# Swapping side chains on a minibinder for a Weissella aminopeptidase

The target is an aminopeptidase from Weissella, possibly just one domain of it.

Target sequence: MTIANFDTLLAKYADVIITKGINVQKGQDVLIYAEIDQVPLTHALIAAAYAKGANKVDVEWKDSYLQKEFLNHADETTIATVPIWETVRAEYLVGRNTSRISVVSADPDALGSVNPDTVATYAKAAARAKKPIMEATMNNDLSWVVVSAASQAWAEKVFPELQGEAATDRLWSEIFKITRIGVTNDVEADWDAHIAKLTEKATWLNENNFKELRYTSPSECDPSS

Starting binder: SSLFFIFFLPINLGDNSRFFLGEFEDEDGDIYARAIIIRIDDDGDIFQSEQPFRFTDDDFDLIEDAIDELDESDDDEVTVTLENGDTLTFVKNN

Here is the predicted structure of the unmutated complex.
């Protein structure tokens, strides 16, 4: 890593995620989802959470290689099945009011070679396992934040003219820029202003008390359509 | 396939749906907010949008104008076309 002050910037990024993203309170349990290549950020998140008085910080490591090999080789029943321990764990996490941090860094094409029907079957099973968590999140009982982190594979797709460390450094620089993480700026004040703007918009939308929101995206271009 | 940092500021849309307003992406004009729609159907199944939605500051202006027009009309709903061609339809509560 050749970014100047990278460890300082990463610690500031982790602090914002903990204090502004999920607003960890004393005695709070925290669960971090992270790819196996994001150990430095995950350690910074663990340290920041405990510095704010978290009770138990846990990590669910994800490995895209492991997931791809599983989906390419396991039988359909295993892929479609929600193991009982995942359901019990989801209920436990809800009962503890566990705040969640999703660190997203995987190559968006990591599963591109997997049969799409298999991916969809697995995604449905995974969603069923998380149902108690999503219900509690929808009721505003659990805090949840989703944050970007740089992986080499993702960085090389975003910056195809760059390779290796150069691509990864560039993606980190963009992540810090978009998240207002810097050496010279007042990170706390910048984030307070950002949150005030988001809160104003969310409050305004909520005051309208809409019955439904429908979202439609244009279809992918298909020469036959 | 974009960079994002999403806070979930819940926006309640009826009994079975939530709209989560996320982080604004600033300065390049691409995205000011991201949103994920989560819906629980009558059977209790959870549906989540596969991609975060993307909004710019101009998109929010379009949304605000459309909602103001809906408030002044007899219509039950309004559809907004965002800069990227995506559409949102807001439906009044009874």
């Amino acid at each position: 890593m050749t970014i100047a002050n990278f460890d300082t910037l990463l610690a500031k990024y982790a602090d914002v995620i903990i204090t502004k993203g999920i607003n960890v309170q004393k005695g709070q349990d925290v669960l971090i989802y992270a790819e196996i290549d994001q150990v430095p950020l995950t350690h910074a998140l663990i340290a920041a959470a405990y510095a704010k008085g978290a009770n138990k910080v846990d990590v669910e490591w994800k490995d895209s290689y492991l997931q791809k090999e599983f989906l390419n080789h396991a039988d359909e029943t295993t892929i479609a099945t929600v193991p009982i321990w995942e359901t019990v764990r989801a209920e436990y996490l809800v009962g503890r009011n566990t705040s969640r941090i999703s660190v997203v860094s995987a190559d968006p094409d990591a599963l591109g070679s997997v049969n799409p029907d298999t991916v969809a079957t697995y995604a449905k099973a995974a969603a069923r396992a998380k149902k108690p968590i999503m219900e509690a999140t929808m009721n505003n009982d659990l805090s949840w934040v989703v944050v970007s982190a740089a992986s080499q594979a993702w960085a090389e797709k975003v910056f195809p003219e760059l390779q290796g460390e150069a691509a990864t450094d560039r993606l980190w620089s963009e992540i810090f820029k978009i998240t207002r993480i810097g050496v010279t700026n007042d990170v706390e004040a910048d984030w307070d202003a950002h949150i005030a703007k988001l809160t104003e918009k969310a409050t305004w939308l909520n005051e309208n008390n809409f019955k439904e929101l429908r979202y439609t995206s244009p279809s992918e271009c298909d020469p036959s359509s | 396939s974009s960079l994002f940092f999403i806070f979930f500021l819940p926006i309640n849309l009826g009994d079975n749906s939530r709209f989560f307003l996320g982080e604004f992406e600033d300065e390049d004009g691409d995205i000011y907010a991201r949103a994920i729609i989560i819906r629980i159907d009558d059977d209790g199944d959870i549906f989540q949008s596969e991609q975060p939605f993307r909004f710019t500051d101009d998109d929010f202006d379009l949304i605000e104008d459309a909602i103001d027009e809906l408030d002044e009309s007899d219509d039950d709903e309004v559809t907004v076309t965002l800069e990227n061609g995506d559409t949102l339809t807001f439906v009044k509560n009874n």

Every structure and binding outcome here comes from computational prediction rather than measurement.

## The binder's helix and sheet

Would you expect Ile46Asn/Phe60Leu to help this binder engage the target? No, it should hinder engagement. The binder's Ile46, on its fourth strand, rests against target Lys131 and Met134, while Phe60, on its helix, meets target Lys201. Neither replacement holds a steady contact, so lost nonpolar surface is a likely cost.

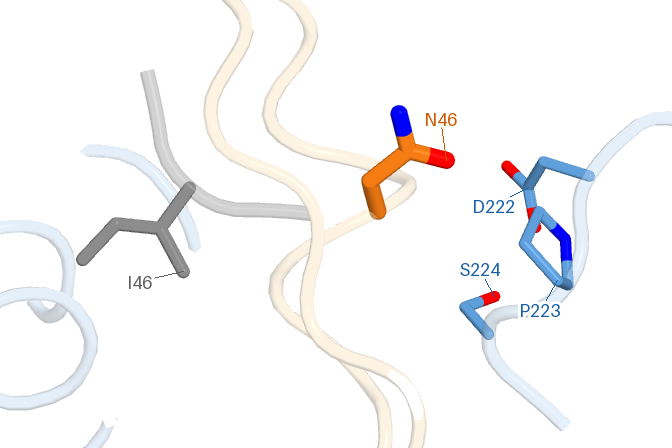
Ile46Asn near target Asp222, Pro223 and Ser224, with the old binder overlaid on the new pose (old side chain gray, new orange, target residues blue). The close-ups each come from a single predicted structure, whose polar contacts are dashed; the description keeps to bonds found in a majority of the models.

Does Ile11Ala/Leu21Phe/Glu64Gln make the binder stick better? No, predicted binding is far worse. Ile11, on the first strand, lies against target Ala202, Leu205 and Asn206, and alanine loses that grip. Phe21, on the second strand, reaches target Leu205, and helical Gln64 keeps target Trp204, but the whole pose shifts.

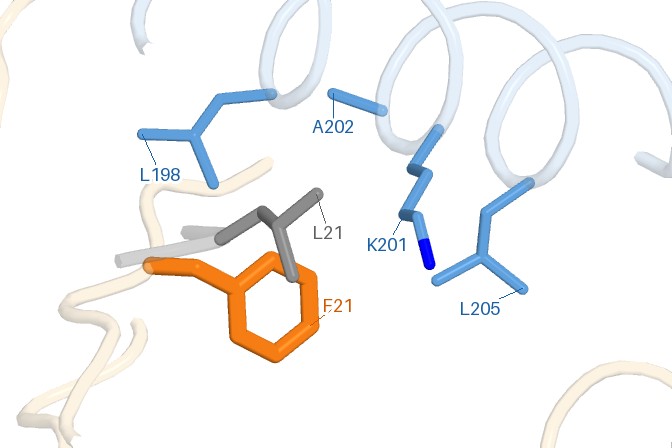
Leu21Phe beside target Leu198, Lys201, Ala202 and Leu205.

## The N-terminal loop and first strand

Can Phe4Val/Leu9Arg be regarded as beneficial? No, it is predicted to be inconsequential. In the N-terminal loop, Val4 gives up the ring's contacts with target Val104 and Val146. Arg9 preserves leucine's contacts with target Leu198 and Ala202, presumably through its long carbon stem, and adds a hydrogen bond to Thr199.

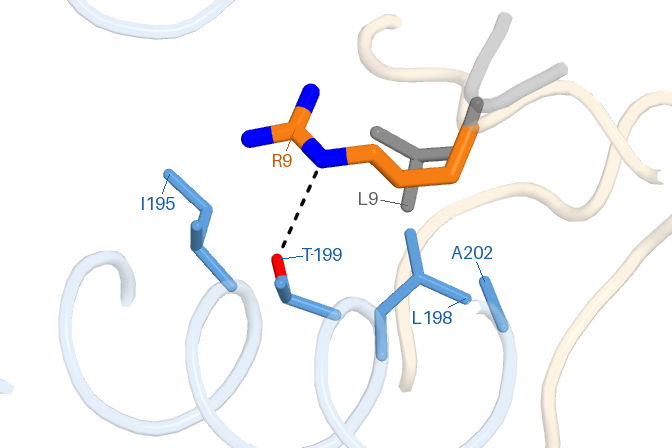
Leu9Arg among target Ile195, Leu198, Thr199 and Ala202.

Is the binder improved by Leu9Phe/Ile11Glu/Glu64Gln? It appears not; predicted binding worsens sharply. No reliable pose emerges, so the new contacts are unknown. Placing a charge against target Ala202 and Leu205, where Ile11 sits, is one plausible cause.

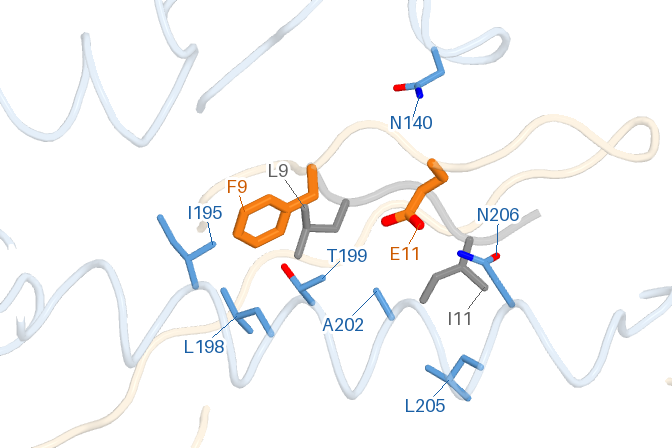
Ile11Glu and Leu9Phe overlaid on the earlier pose, near target Leu198, Ala202, Leu205 and Asn206.

Is Ile6Phe/Leu13Ile/Val91Ser a worse binder than the incumbent, still the starting design? Yes, it is expected to bind worse. Phe6 adds contact with target Val146, and Ile13 with target Glu212. On the sixth strand, Ser91 keeps its backbone hydrogen bonds to target Lys211 and Glu212 but loses valine's packing against them, which may outweigh those gains.

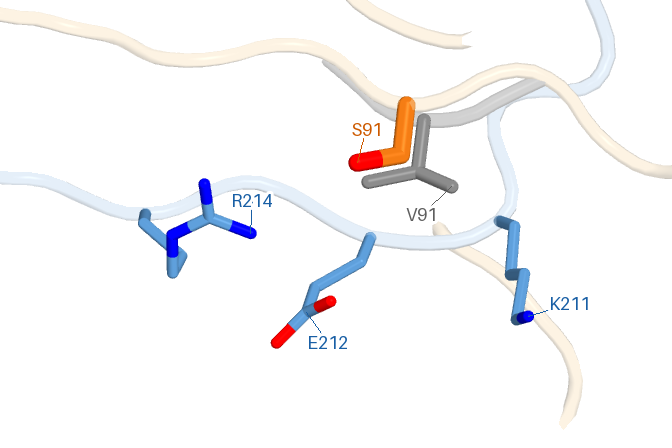
Val91Ser beside target Lys211, Glu212 and Arg214.

Would you expect Phe5Met/Ile40Arg/Ile67Val to help? Yes, it should, and this design becomes the incumbent. Phe5 fills a hydrophobic patch including target Tyr13, Ile17 and Trp191. Met5 merely brushes target Val146 and Val147, while the binder's Ile6 takes up Val16, Ile17 and Trp191. Arg40, on the third strand, retains target Met138, and helical Val67 retains Trp204 and Phe210. The rearranged loop may fit better, though no swap is tested alone.

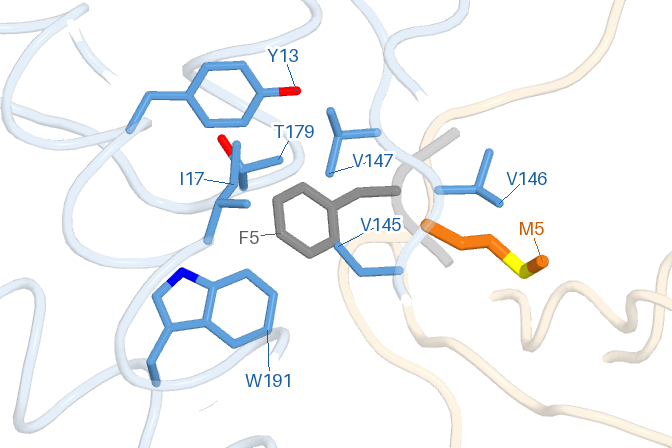
Phe5Met near target Tyr13, Ile17, Val146, Val147 and Trp191.

Does Ile6Ser/Asp15Ser/Phe19Ser tighten binding? No, predicted binding weakens. Ser6 trades isoleucine's hydrophobic contacts for a backbone hydrogen bond to target Val146, and Ser19, on the second strand, lets go of target Leu213. Loop position 15 is marginal either way. Serine probably covers these greasy surfaces too poorly.

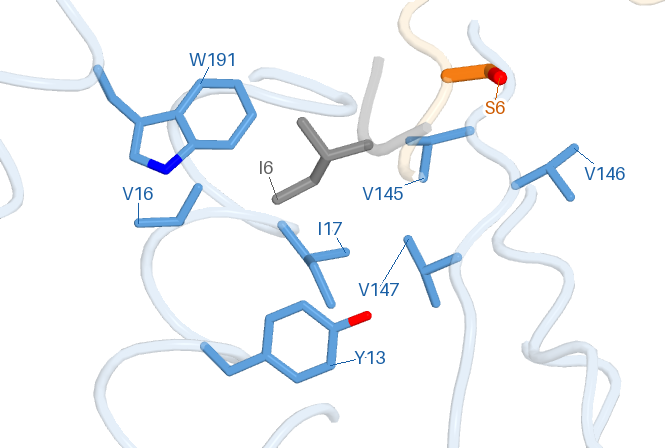
Ile6Ser near target Val16, Ile17, Val146, Val147 and Trp191.

Is Phe4Trp/Leu13Trp/Glu25Val beneficial? No, it is modelled as detrimental. Trp4 meets target Val146 but abandons Tyr13, Val147 and Thr179, while Trp13 loses target Lys211. On the second strand, Val25 exchanges a salt bridge with target Arg180 for contact with Ile178. The binder's Ile6 also loses much of its patch, perhaps displaced by the bulkier loop.

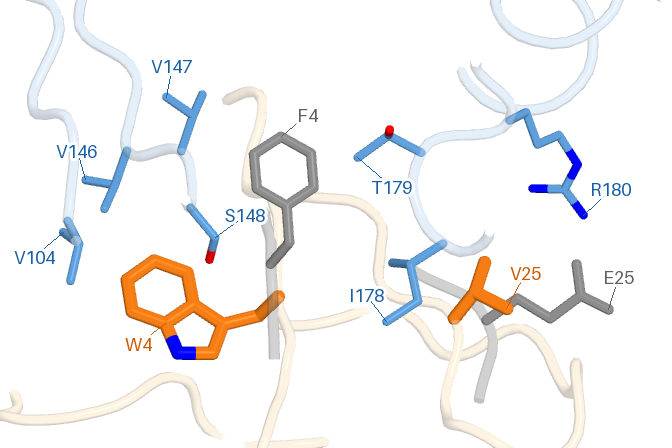
Phe4Trp and Glu25Val with target Val146, Ser148, Ile178 and Arg180.

## Around target Trp204 and Phe210

Does Leu13Phe/Phe60Trp improve the binder? It appears so in the prediction, and both swaps carry forward. Phe13, ending the first strand, keeps target Phe210 and Leu213 and trades Lys211 for Glu212. Trp60 holds target Lys201 and Trp204 and extends to Leu205. Broader aromatic coverage may explain the gain, although the N-terminal loop also resettles.

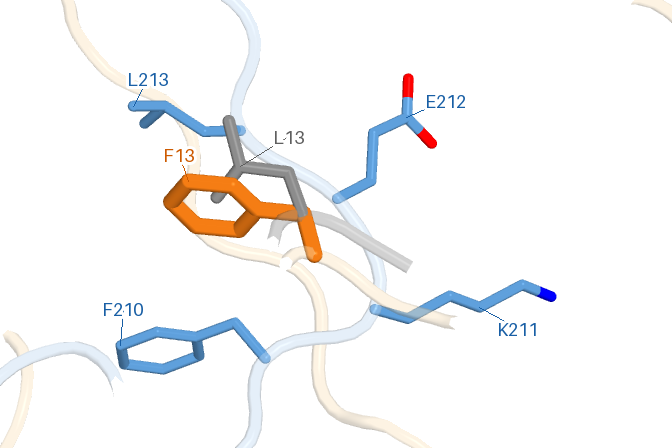
Leu13Phe against target Phe210, Lys211, Glu212 and Leu213.

Is the binder worse after Phe13Tyr/Leu21Met? Yes, it is predicted to bind far worse. Tyr13 loses target Phe210, and the binder's neighbouring Gly14 loses its backbone hydrogen bond to that residue. Met21, like the leucine before it, only grazes the target. The added hydroxyl may sit badly in this nonpolar corner.

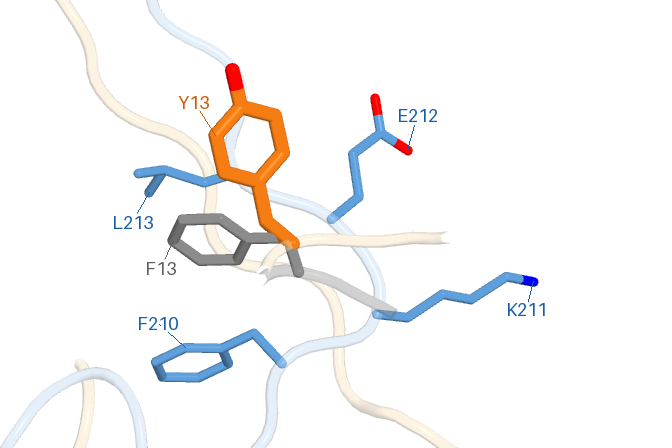
Phe13Tyr beside target Phe210, Lys211, Glu212 and Leu213.

Would you expect Gly14Tyr/Asn16Ile/Trp60Gln to aid engagement? No, it should hinder it severely. Tyr14 loses glycine's backbone bond to target Phe210, possibly because this loop needs glycine's flexibility. Gln60 gives up all of tryptophan's contacts, loop position 16 stays peripheral, and the pose shifts.

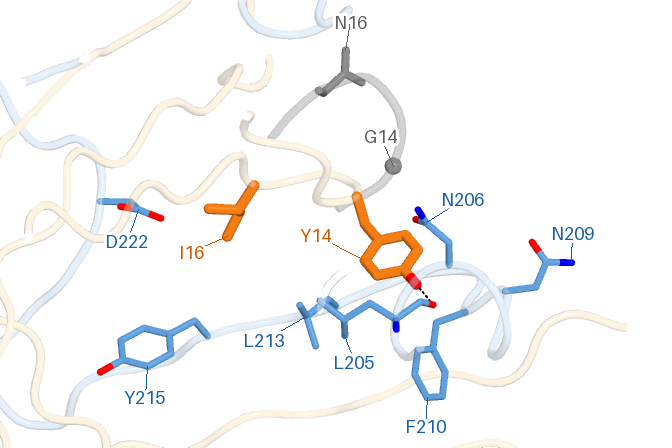
Gly14Tyr and Asn16Ile near target Leu205, Phe210 and Leu213, with the old binder overlaid on the new pose.

## Across the binder's sheet and its flanks

Does Phe4Val/Pro10Met/Glu64Arg make the binder stick better? Yes, predicted binding improves, making this the incumbent. Phe4 by now offers only a backbone hydrogen bond to target Ser148, whereas Val4 nestles against Ser148, Trp154 and Ile175. Met10, on the first strand, keeps proline's contacts and adds target Met138. Arg64 stays on target Trp204, a ring that can favor a positive neighbour. Phe4Val also appears in an earlier neutral design, so its own contribution is unclear.

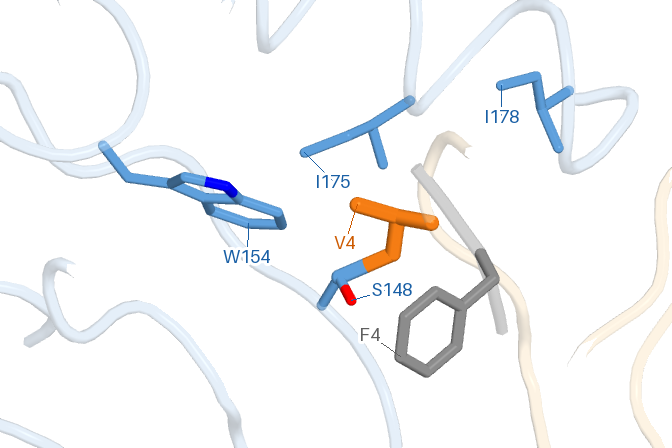
Phe4Val among target Ser148, Trp154, Ile175 and Ile178.

Can Phe7Gln/Ala33Phe be counted as beneficial? No, its predicted effect is negligible, and the incumbent stays. On the first strand, Gln7 loses both packing and backbone pairing with target Val146. On the third, Phe33 reaches target Leu198 and Lys201, where alanine has no steady contact. Loss and gain may cancel.

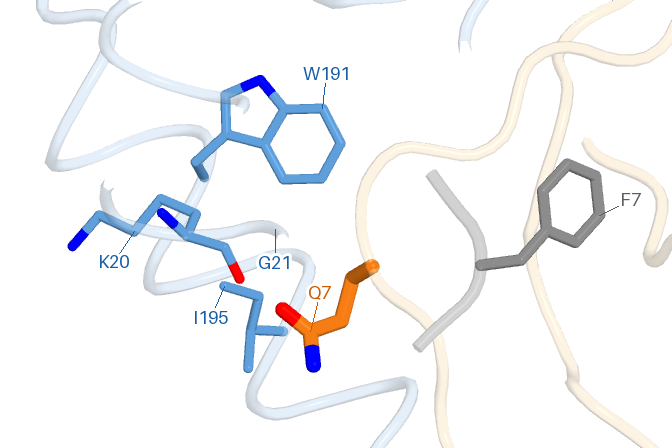
Phe7Gln near target Lys20, Gly21, Trp191 and Ile195, with the old binder overlaid on the new pose.

Is the binder improved by Glu23Gln/Ile37Leu/Ile46Val? It appears not; computed binding worsens. On the second strand, Gln23 reduces a salt bridge with target Lys201 to a hydrogen bond and drops a backbone bond to His194. Val46 keeps target Met134 but trades Glu135 for Met138, and third-strand Leu37 just skims target Tyr215. The missing charge is a reasonable suspect.

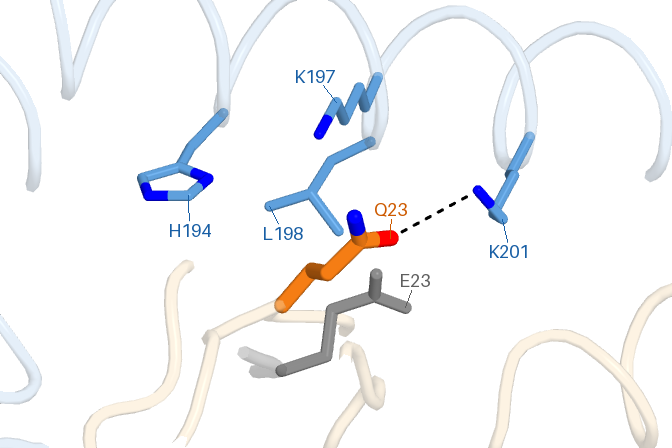
Glu23Gln beside target His194, Lys197, Leu198 and Lys201.

Is Ile38Met/Gln51Met/Phe90Tyr worse than the incumbent? Yes, it is expected to bind worse. Met38, on the third strand, adds target Thr137, and Tyr90, on the sixth, adds target Leu205. Met51, on the fourth, loses target Tyr215, and some N-terminal contacts slip. These mixed changes don't clearly explain the decline.

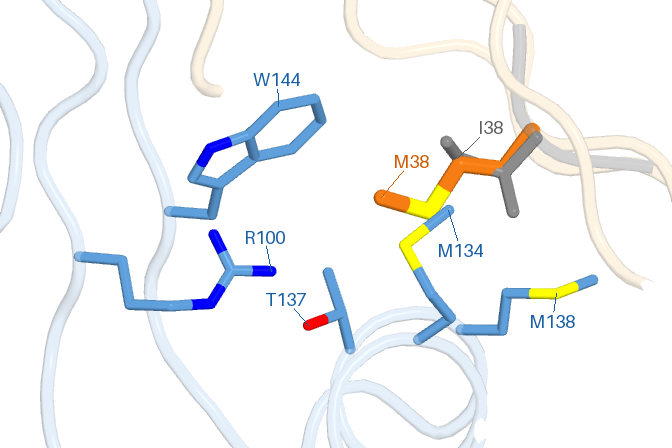
Ile38Met among target Met134, Thr137, Met138 and Trp144.

## What this target wants

The best design carries Phe4Val/Phe5Met/Pro10Met/Leu13Phe/Ile40Arg/Phe60Trp/Glu64Arg/Ile67Val. It is predicted to bind far better than the start, with a confidently modelled interface.

Final binder: SSLVMIFFLMINFGDNSRFFLGEFEDEDGDIYARAIIIRRDDDGDIFQSEQPFRFTDDDWDLIRDAVDELDESDDDEVTVTLENGDTLTFVKNN

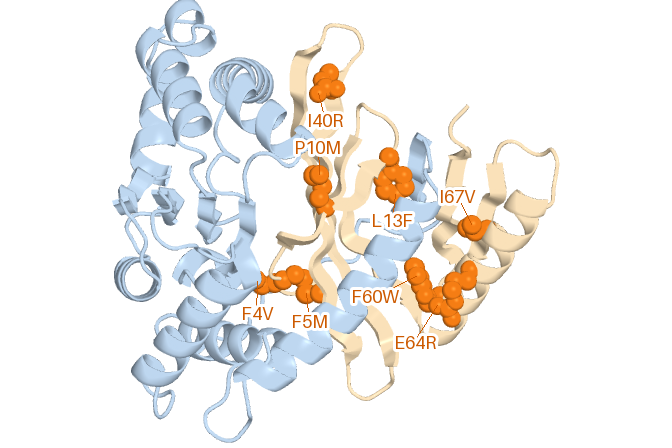
The final complex, with the target pale blue, the binder pale orange and side chains that differ from the start as orange spheres.

Because the swaps come in groups, lessons about single positions are inferences. The predictions favor a largely hydrophobic face. The binder's Ile6 and Phe8 cover the patch around target Trp191, while Leu9 and Ile11 line the helix bearing target Ala202. Phe13, Phe19 and Phe90 gather at target Leu213, broad Trp60 meets target Trp204, and Met10, Ile38 and Ile46 cover the region of target Met134 and Met138.

Polar contacts secure the edges. The binder's Gly14 bonds to the backbone of target Phe210, and its Thr87, Thr89 and Val91 pair with the target strand from Lys211 to Thr216. Binder Glu23, Arg40 and Glu77 form salt bridges with target Lys201, Glu135 and Arg214, respectively.

The predictions disfavor designs with small or polar replacements at binder positions 6, 11, 19, 46, 60 and 91, tyrosine at 13 or 14, tryptophan at 4 and 13, or a neutral residue at 23. They favor nonpolar side chains sized to each patch, with backbone pairing and complementary charges kept intact.